# Reshaping a minibinder for SpaK

The target is the type III secretion system chaperone SpaK, from Chromobacteriaceae.

Target sequence: MNPISFSNQIHQGIDRIVLEMAMQIGLPPDQIKPIGQASSIALKVQGLPDVMLSVAEDRLWIWSLLPIHDERSLMLHASEALSILTTAIEGVETGQLTLGMSEHGYELKALVELDLLKRDHGLKQVFQGFVAQLYRFCEVYQIKGA

Starting minibinder: SLSDFEKVEIEVEYEDLDGNEREASITIPFDDDLEGIYLVEIEPNKALVIVIANGKYFLYELEQ

The predicted pose of the binder on its target:
Amino acid sequence: MNPISFSNQIHQGIDRIVLEMAMQIGLPPDQIKPIGQASSIALKVQGLPDVMLSVAEDRLWIWSLLPIHDERSLMLHASEALSILTTAIEGVETGQLTLGMSEHGYELKALVELDLLKRDHGLKQVFQGFVAQLYRFCEVYQIKGA
Amino acid sequence: SLSDFEKVEIEVEYEDLDGNEREASITIPFDDDLEGIYLVEIEPNKALVIVIANGKYFLYELEQ
């Protein structure tokens, strides 16, 4: 992959609307950058755990912390969890979600395909696809969000 | 089902140069076409959050 070509492609799509806004308010266009520096974005949907967007090393993660704190609790519904984790979803690098244990409990997560974000409805599709699987986890484990 | 969700609240957190946490929040319909979220630093302790949805942009100023 050519790094110069990748950088140019990142700035082509939705950036036209942002560029028009920047010109209207007098900001140099090169001051406008996607979320990626020491910031945290939470997408809060009532009834679900928060969906987080995080950027590290030019990679965009979508993830949610589940209130499942040990393997025994997770394994109570292992068959359903495997069904969810093996479901194909679009817009993520592996084509499916990953479940991992952190110090704060199990996390449902995926690495977002950056090229998808350049296409119409890309961010919406990734977000809604993630929420669909998060909702299935919440139904299976009887998680009622805040 | 996804049709049961009406809204999504987008909360952006930003740590300024002094280490103070700043945040802004907007709510949009769940089915809106969320296209992008941008953070723009305009002064040492002041930033804008720009949310693009359905071909329109929304500006929010993060204050001290």
């Amino acid at each position: 992959m050519n790094p110069i070509s990748f950088s140019n492609q990142i700035h082509q799509g939705i950036d036209r609307i942002v560029l028009e806004m920047a010109m209207q308010i007098g900001l140099p266009p090169d001051q406008i950058k996607p979320i990626g520096q020491a910031s945290s974005i939470a997408l809060k949907v009532q009834g679900l755990p928060d969906v987080m967007l995080s950027v590290a090393e030019d990679r965009l993660w979508i993830w949610s912390l589940l209130p499942i704190h040990d393997e025994r609790s997770l394994m109570l519904h292992a068959s359903e969890a495997l069904s969810i984790l093996t479901t194909a979803i679009e817009g993520v690098e592996t084509g499916q979600l990953t479940l991992g244990m952190s110090e704060h409990g199990y996390e449902l997560k995926a690495l977002v395909e950056l090229d998808l974000l350049k296409r119409d409805h890309g961010l919406k599709q990734v977000f809604q696809g993630f929420v669909a699987q998060l909702y299935r986890f919440c139904e299976v484990y009887q998680i009622k969000g805040a | 089902s996804l049709s049961d969700f009406e809204k999504v609240e987008i909360e952006v957190e930003y740590e300024d140069l002094d280490g103070n946490e700043r945040e802004a929040s907007i709510t949009i319909p769940f089915d809106d076409d969320l296209e992008g979220i941008y953070l723009v630093e305009i002064e040492p302790n002041k930033a804008l959050v720009i949310v693009i949805a359905n071909g329109k942009y929304f500006l929010y100023e993060l204050e001290q």

Every structure and binding outcome here comes from computation, with nothing measured in the lab.

Variant 1. Phe30→Gln replaces a binder loop residue that rests against the target's Val45, Phe127, Gln128 and Val131. With this mutation, the binder's predicted hold loosens sharply. No reliable pose emerges, probably because a polar amide is a poor substitute for a ring in this largely greasy patch. The starting design remains the best design so far.

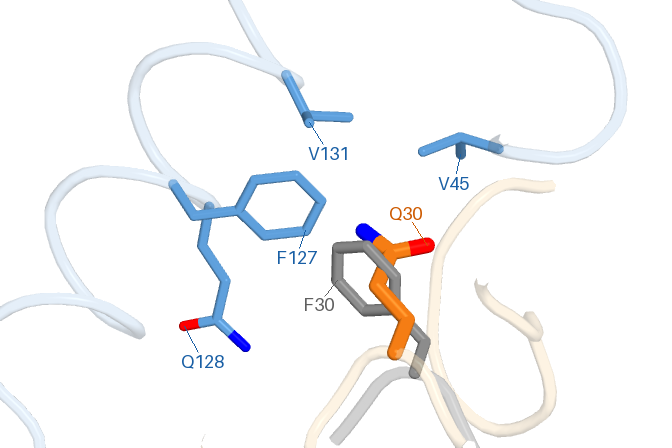
Phe30→Gln near the target's Val45, Phe127, Gln128 and Val131, with the old side chain gray, the new one orange and target residues blue. In every panel, a dashed line is a polar contact in that particular model; the text goes by what most predictions agree on, which may be fewer bonds.

Variant 2. Tyr14→Phe removes a hydroxyl from the binder's first strand, where the tyrosine just grazes the target's Ala38. Predicted binding is essentially unaffected. The new ring settles against Ala38, and the hydroxyl seems dispensable. The mutation is not kept.

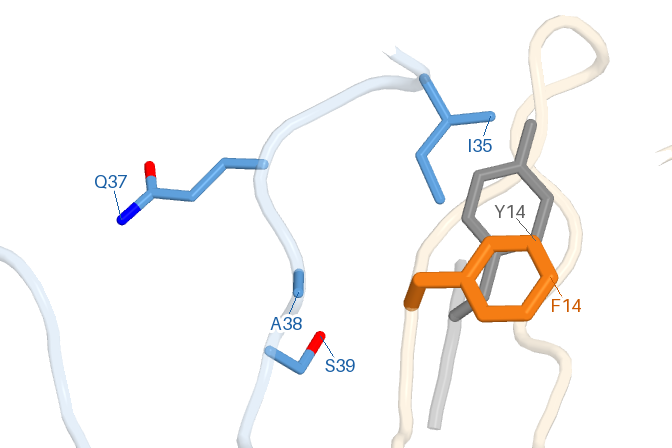
Tyr14→Phe beside the target's Ile35, Gln37, Ala38 and Ser39.

Variant 3. Val8→Ser/Tyr57→Ile alters a first-strand valine touching the target's Leu43, Val45 and Phe127, and a fifth-strand tyrosine that contacts its Met21 and hydrogen-bonds to Gln24. For this variant, the computed affinity declines steeply. The binder finds no convincing position. Serine plausibly suits the hydrophobic patch poorly, but either mutation could be responsible, and both are dropped.

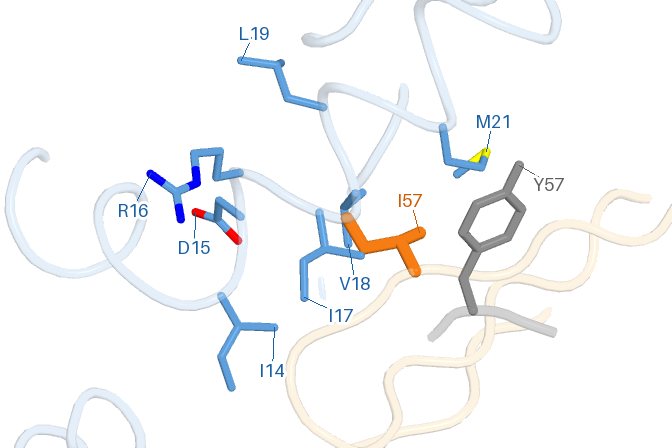
Tyr57→Ile, overlaid on the earlier pose, near the target's Ile14, Ile17, Val18 and Met21.

Variant 4. Phe58→Tyr adds a hydroxyl to a fifth-strand binder residue with no stable target contact. The effect on the modeled hold: much tighter. Tyr58 has no stable contact either, but the binder's Asp33 trades the target's His121 for hydrogen bonds to the backbone of Gly122 and Leu123. Any benefit looks indirect, and its cause is unclear. This becomes the best design so far.

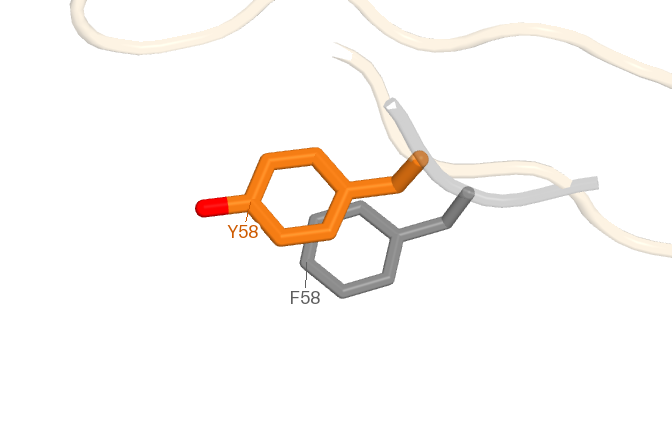
Phe58→Tyr, with no target residue close enough to draw.

Variant 5. Ile10→Trp/Leu34→Ile changes two binder residues that lean on the target's Leu43, with Leu34 also forming a backbone hydrogen bond to its Leu123. The pair is modeled to impair binding severely. No dependable pose results. Tryptophan may be too bulky, or isoleucine's earlier branching may strain the loop. Neither is kept.

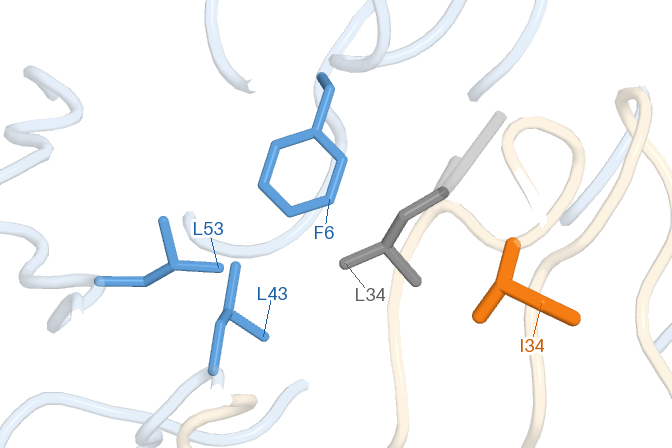
Leu34→Ile, overlaid on the earlier pose, near the target's Phe6, Leu43 and Leu53.

Variant 6. Ile10→Leu/Leu48→Glu revisits the binder's contact with the target's Leu43 and adds a fourth-strand site that brushes its Leu27. With these mutations, the predicted hold loosens greatly. Leu10 still meets Leu43, but the binder shifts, leaving Glu48 just within reach of the target's Ile35 and breaking a backbone bond to Ser40. The new charge could be the trouble, though it is not tested alone. Both are discarded.

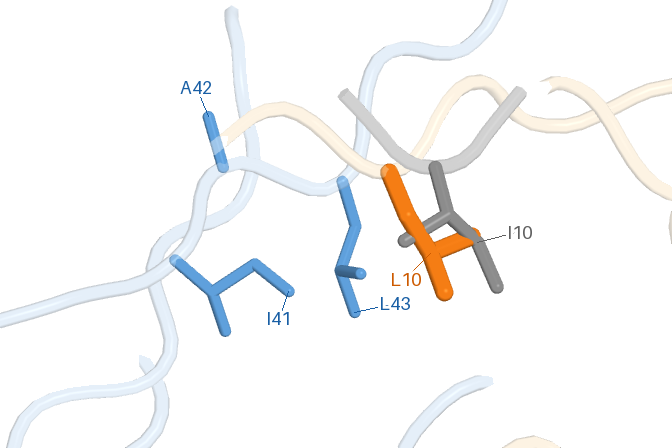
Ile10→Leu beside the target's Ile41, Ala42 and Leu43.

Variant 7. Glu35→Tyr puts a ring in the binder loop where glutamate touches the target's Ile14 and Gly122. Predicted binding suffers badly. Tyr35 lies against Met21 and Gly122 in a shifted pose, and the binder's Asp33 loses its bonds to the backbone of Gly122 and Leu123. The extra bulk may displace the loop, and Glu35 stays.

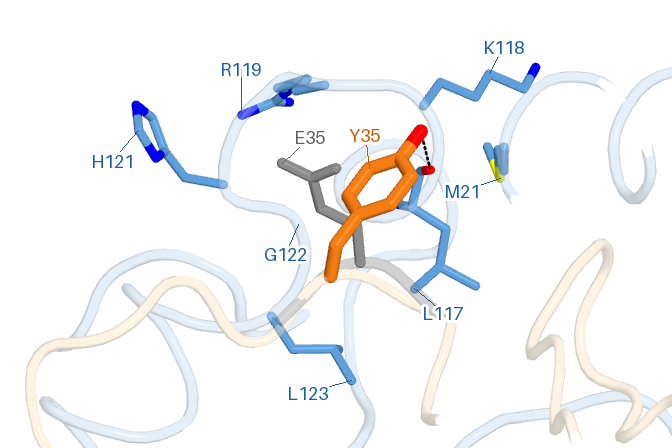
Glu35→Tyr near the target's Met21, His121, Gly122 and Leu123.

Variant 8. Tyr14→Gln/Asp33→Glu changes a binder tyrosine that skims the target's Ser39 and an aspartate hydrogen-bonded to the backbone of its Gly122, Leu123 and Lys124. The computed affinity declines sharply. The pose moves, Gln14 only grazes the target's Pro34 and Gly36, and Glu33 makes no lasting contact. A longer acid may overshoot those backbone groups, although Gln14 could share the blame. Both are dropped.

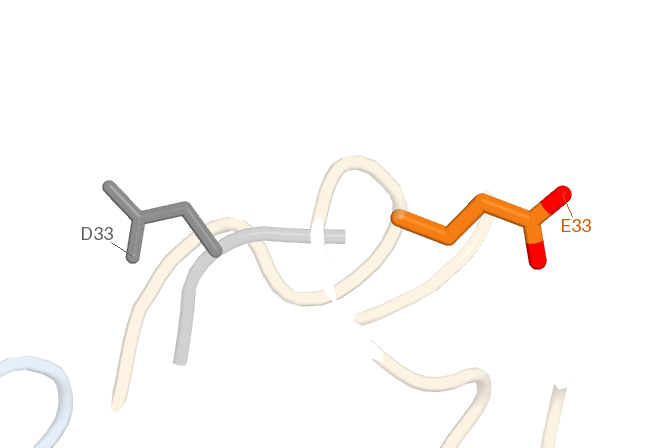
Asp33→Glu, with the old binder overlaid on the new pose and no target residue near enough to draw.

Variant 9. Glu13→Ala/Gly36→Ser alters a binder residue whose backbone pairs with the target's Ser40, and a third-strand glycine that just reaches its Phe6. The effect on the modeled hold: much looser. Ala13 keeps the pairing, Ser36 has no steady partner, and the binder's Asp33 lets go of the target's Gly122 and Leu123. Glycine's flexibility may matter, but the contacts give no clear answer. Neither is kept.

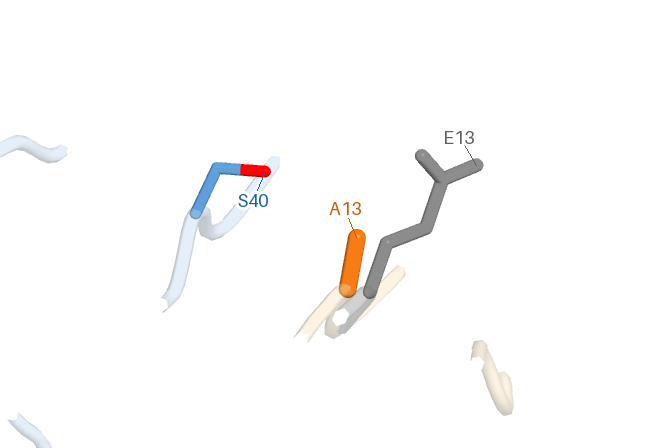
Glu13→Ala next to the target's Ser40.

Variant 10. Val12→Arg replaces a first-strand binder residue nestled against the target's Ile35. This is modeled to impair binding heavily. The complex has no trustworthy pose, presumably because a long, charged side chain fits badly against isoleucine. Val12 stays.

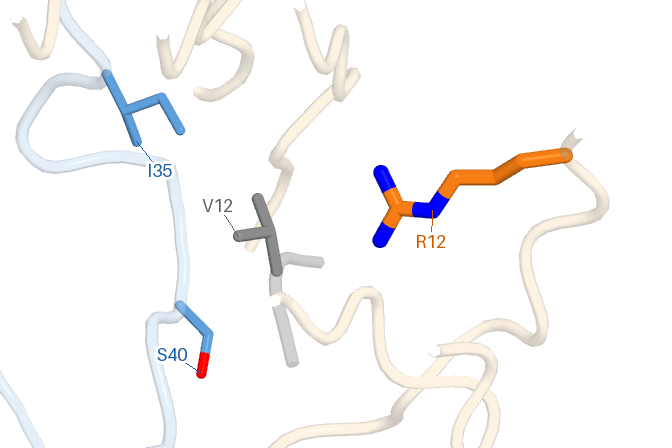
Val12→Arg, overlaid on the earlier pose, near the target's Ile35 and Ser40.

Variant 11. Asp31→Trp changes a binder loop residue that hydrogen-bonds to the target's Gln128 and, through its backbone, to Lys124. With this mutation, the predicted hold tightens. Trp31 keeps the backbone bond and lays its broad ring on Gln128, which may add useful buried surface. The pose also shifts, bringing the binder's Tyr14 onto the target's Ile35 and its Leu17 onto Lys33. This is now the best design so far.

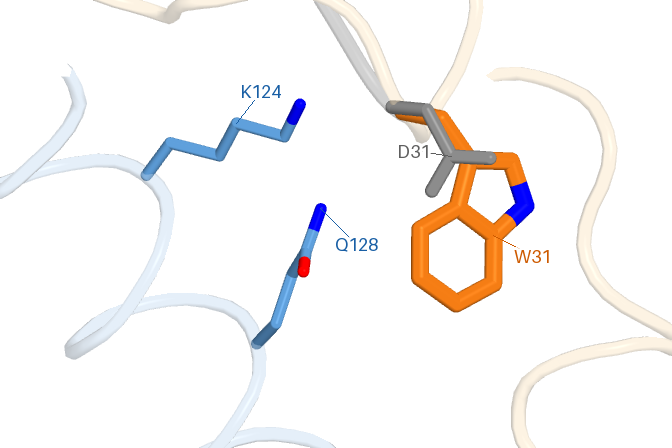
Asp31→Trp beside the target's Lys124 and Gln128.

Variant 12. Ile42→Val/Tyr57→Phe trims two binder residues. Ile42, in the third strand, has no steady target contact, while Tyr57 now sits among the target's Ala38, Ile41, Leu53, Ser54 and Val55 and hydrogen-bonds to the backbone of Ser39. Predicted binding suffers greatly. Phe57 occupies the same site and gains a backbone bond to Ala38, but the binder's Leu17, Leu34 and Glu35 all lose contacts. The cause is not evident, and the pair is rejected.

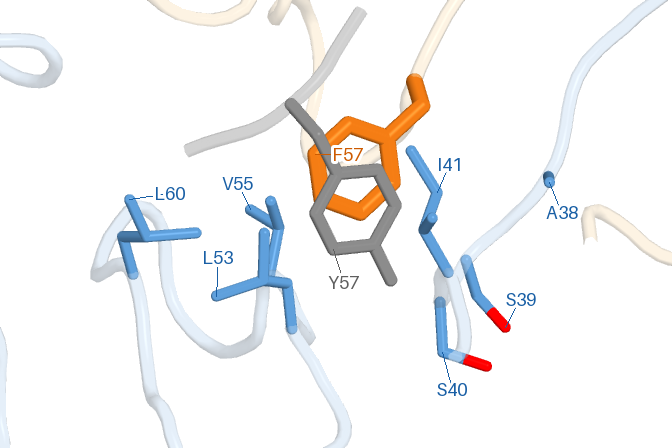
Tyr57→Phe, with the old binder overlaid on the new pose, among the target's Ala38, Ile41, Leu53, Val55 and Leu60.

Variant 13. Asp32→Ala/Tyr57→Phe combines the same ring swap with a change to a binder loop residue that lightly touches the target's Lys124. For this variant, the computed affinity improves. Ala32 stays peripheral, while Phe57 again bonds to the target's Ala38 and reaches Leu60. The binder's Leu59 also gains a backbone bond to Gly36. Phenylalanine seems to suit this hydrophobic site, which casts suspicion on Val42 in variant 12, but neither mutation here can take sole credit. Both enter the best design so far.

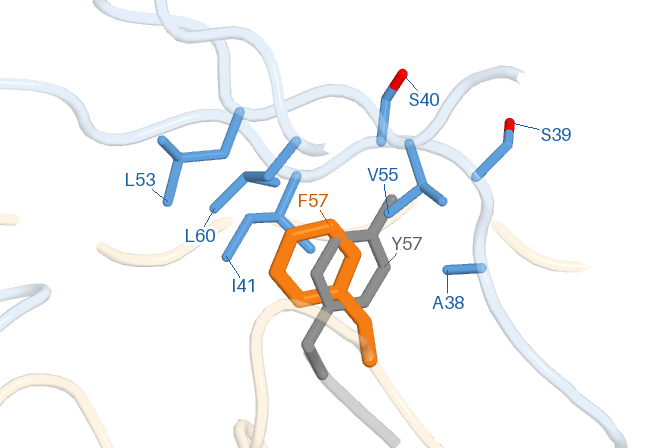
Tyr57→Phe among the target's Ala38, Ile41, Leu53, Val55 and Leu60.

Variant 14. Tyr38→Ala/Tyr58→Phe changes a third-strand binder tyrosine with no lasting target contact, and another that now touches the target's Ile14 and Gln37. The effect on the modeled hold: far looser. Phe58 keeps both partners and Ala38 finds none, while the binder's Leu34 slips off the target's Leu43. A preference for Tyr58 would agree with variant 4, but losing the ring at 38 may also unsettle the binder. Both tyrosines stay.

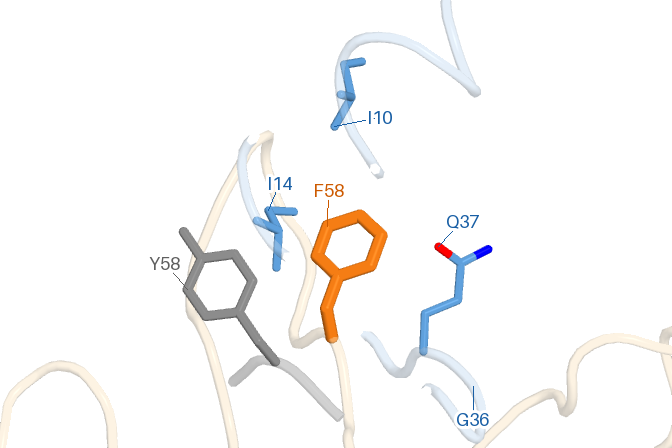
Tyr58→Phe near the target's Ile10, Ile14, Gly36 and Gln37.

Variant 15. Ile37→Ala shortens a third-strand binder residue resting on the target's Met21. This appears to leave modeled binding about the same. Alanine still reaches Met21 and the binder's Val49 joins it, perhaps making up for the lost bulk. The mutation is not adopted.

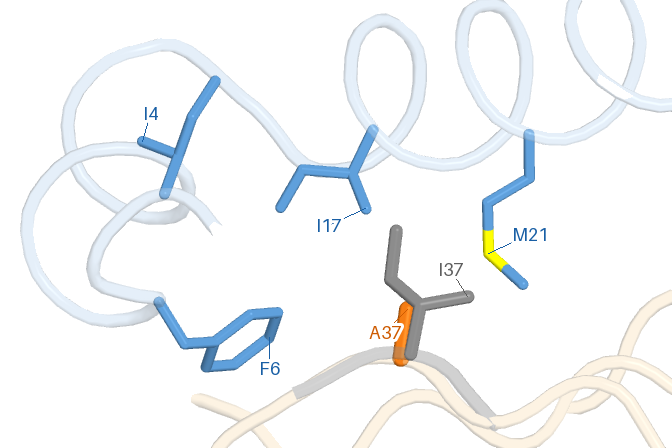
Ile37→Ala near the target's Ile4, Phe6, Ile17 and Met21.

Variant 16. Val51→Ala shrinks a fourth-strand binder residue that contacts the target's Ile14. The predicted hold is essentially unchanged. Ala51 merely brushes the target's Val18, suggesting that the valine's contact contributes little. Val51 is retained.

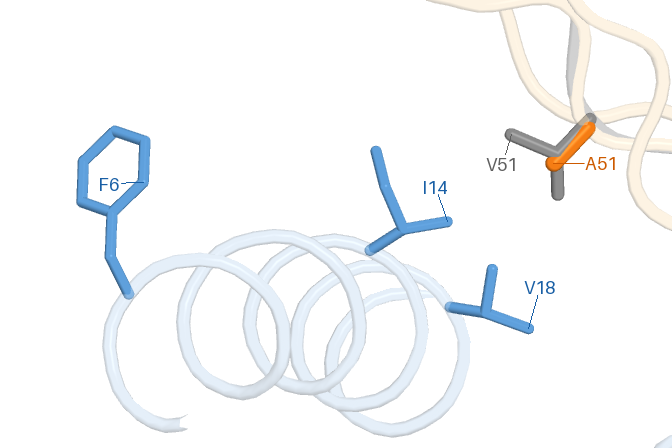
Val51→Ala near the target's Phe6, Ile14 and Val18.

Variant 17. Leu17→Gln replaces a binder loop residue lying against the target's Lys33 and Ile35. Predicted binding suffers markedly. Gln17 finds no stable partner, the pose shifts, and the binder's Leu34 leaves the target's Leu43 and Phe127. Leucine's nonpolar contact probably helps hold this arrangement in place, and it stays.

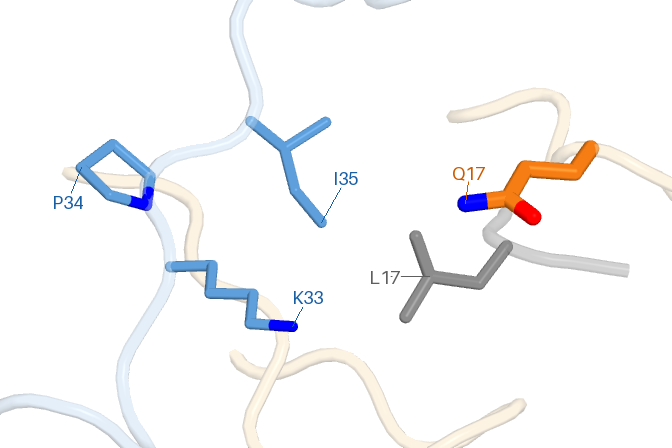
Leu17→Gln beside the target's Lys33, Pro34 and Ile35.

Variant 18. Asp33→Val changes a binder loop residue that now touches and hydrogen-bonds to the target's His121. The computed affinity holds roughly steady. Val33 keeps the contact without the bond, and a new hydrogen bond from the binder's Glu35 to the backbone of the target's Leu123 may compensate. The mutation is not kept.

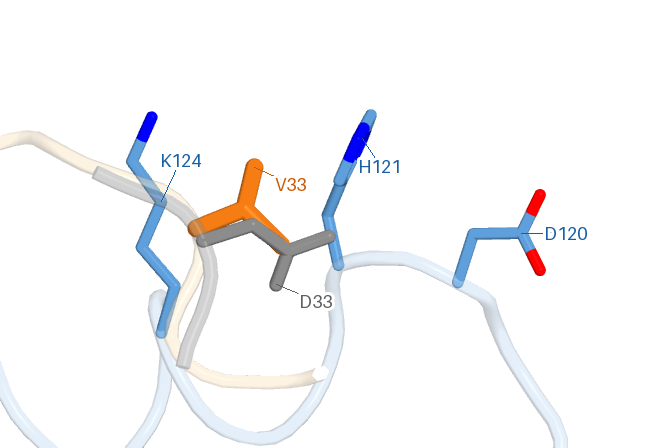
Asp33→Val near the target's Asp120, His121 and Lys124.

The overall best is variant 13, carrying Asp31→Trp/Asp32→Ala/Tyr57→Phe/Phe58→Tyr. It has a confidently modeled interface and is predicted to bind far better than the starting design.

Final sequence: SLSDFEKVEIEVEYEDLDGNEREASITIPFWADLEGIYLVEIEPNKALVIVIANGKFYLYELEQ

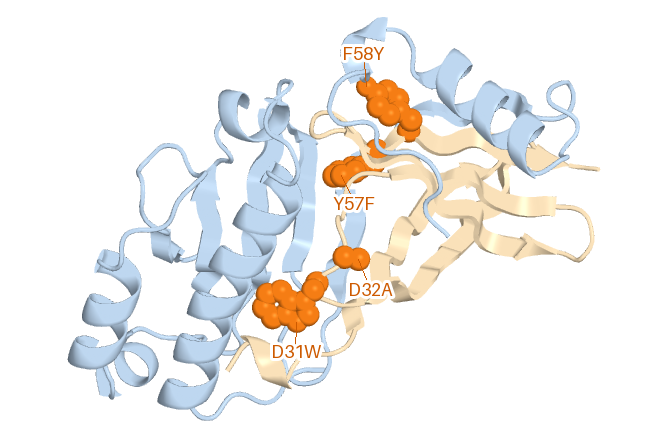
The final complex, with the target pale blue, the binder pale orange and side chains that differ from the start as orange spheres.

The predictions favor a binder that covers SpaK's hydrophobic patches and pairs with its strands. The binder's Phe5, Val8, Ile10, Phe30 and Leu34 supply nonpolar side chains to the surface formed by the target's Leu43, Val45, Phe127 and Val131, with Trp31 alongside on Gln128. Binder residues 9 and 11 make backbone bonds to the target's Lys44 and Ala42, while residues 57, 59, 61 and 63 do likewise along the stretch from Gln31 to Ala38. The binder's Phe57 fills the site lined by the target's Ile41, Leu53, Val55 and Leu60, and tyrosine is favored at binder position 58 for less obvious reasons.

The models accept Phe14, Val33, Ala37 and Ala51 in the binder, each tried singly. They argue against glutamine in place of Phe30 or Leu17, arginine in place of Val12, and tyrosine in place of Glu35. Above all, they favor keeping the binder nonpolar where it meets SpaK's hydrophobic side chains.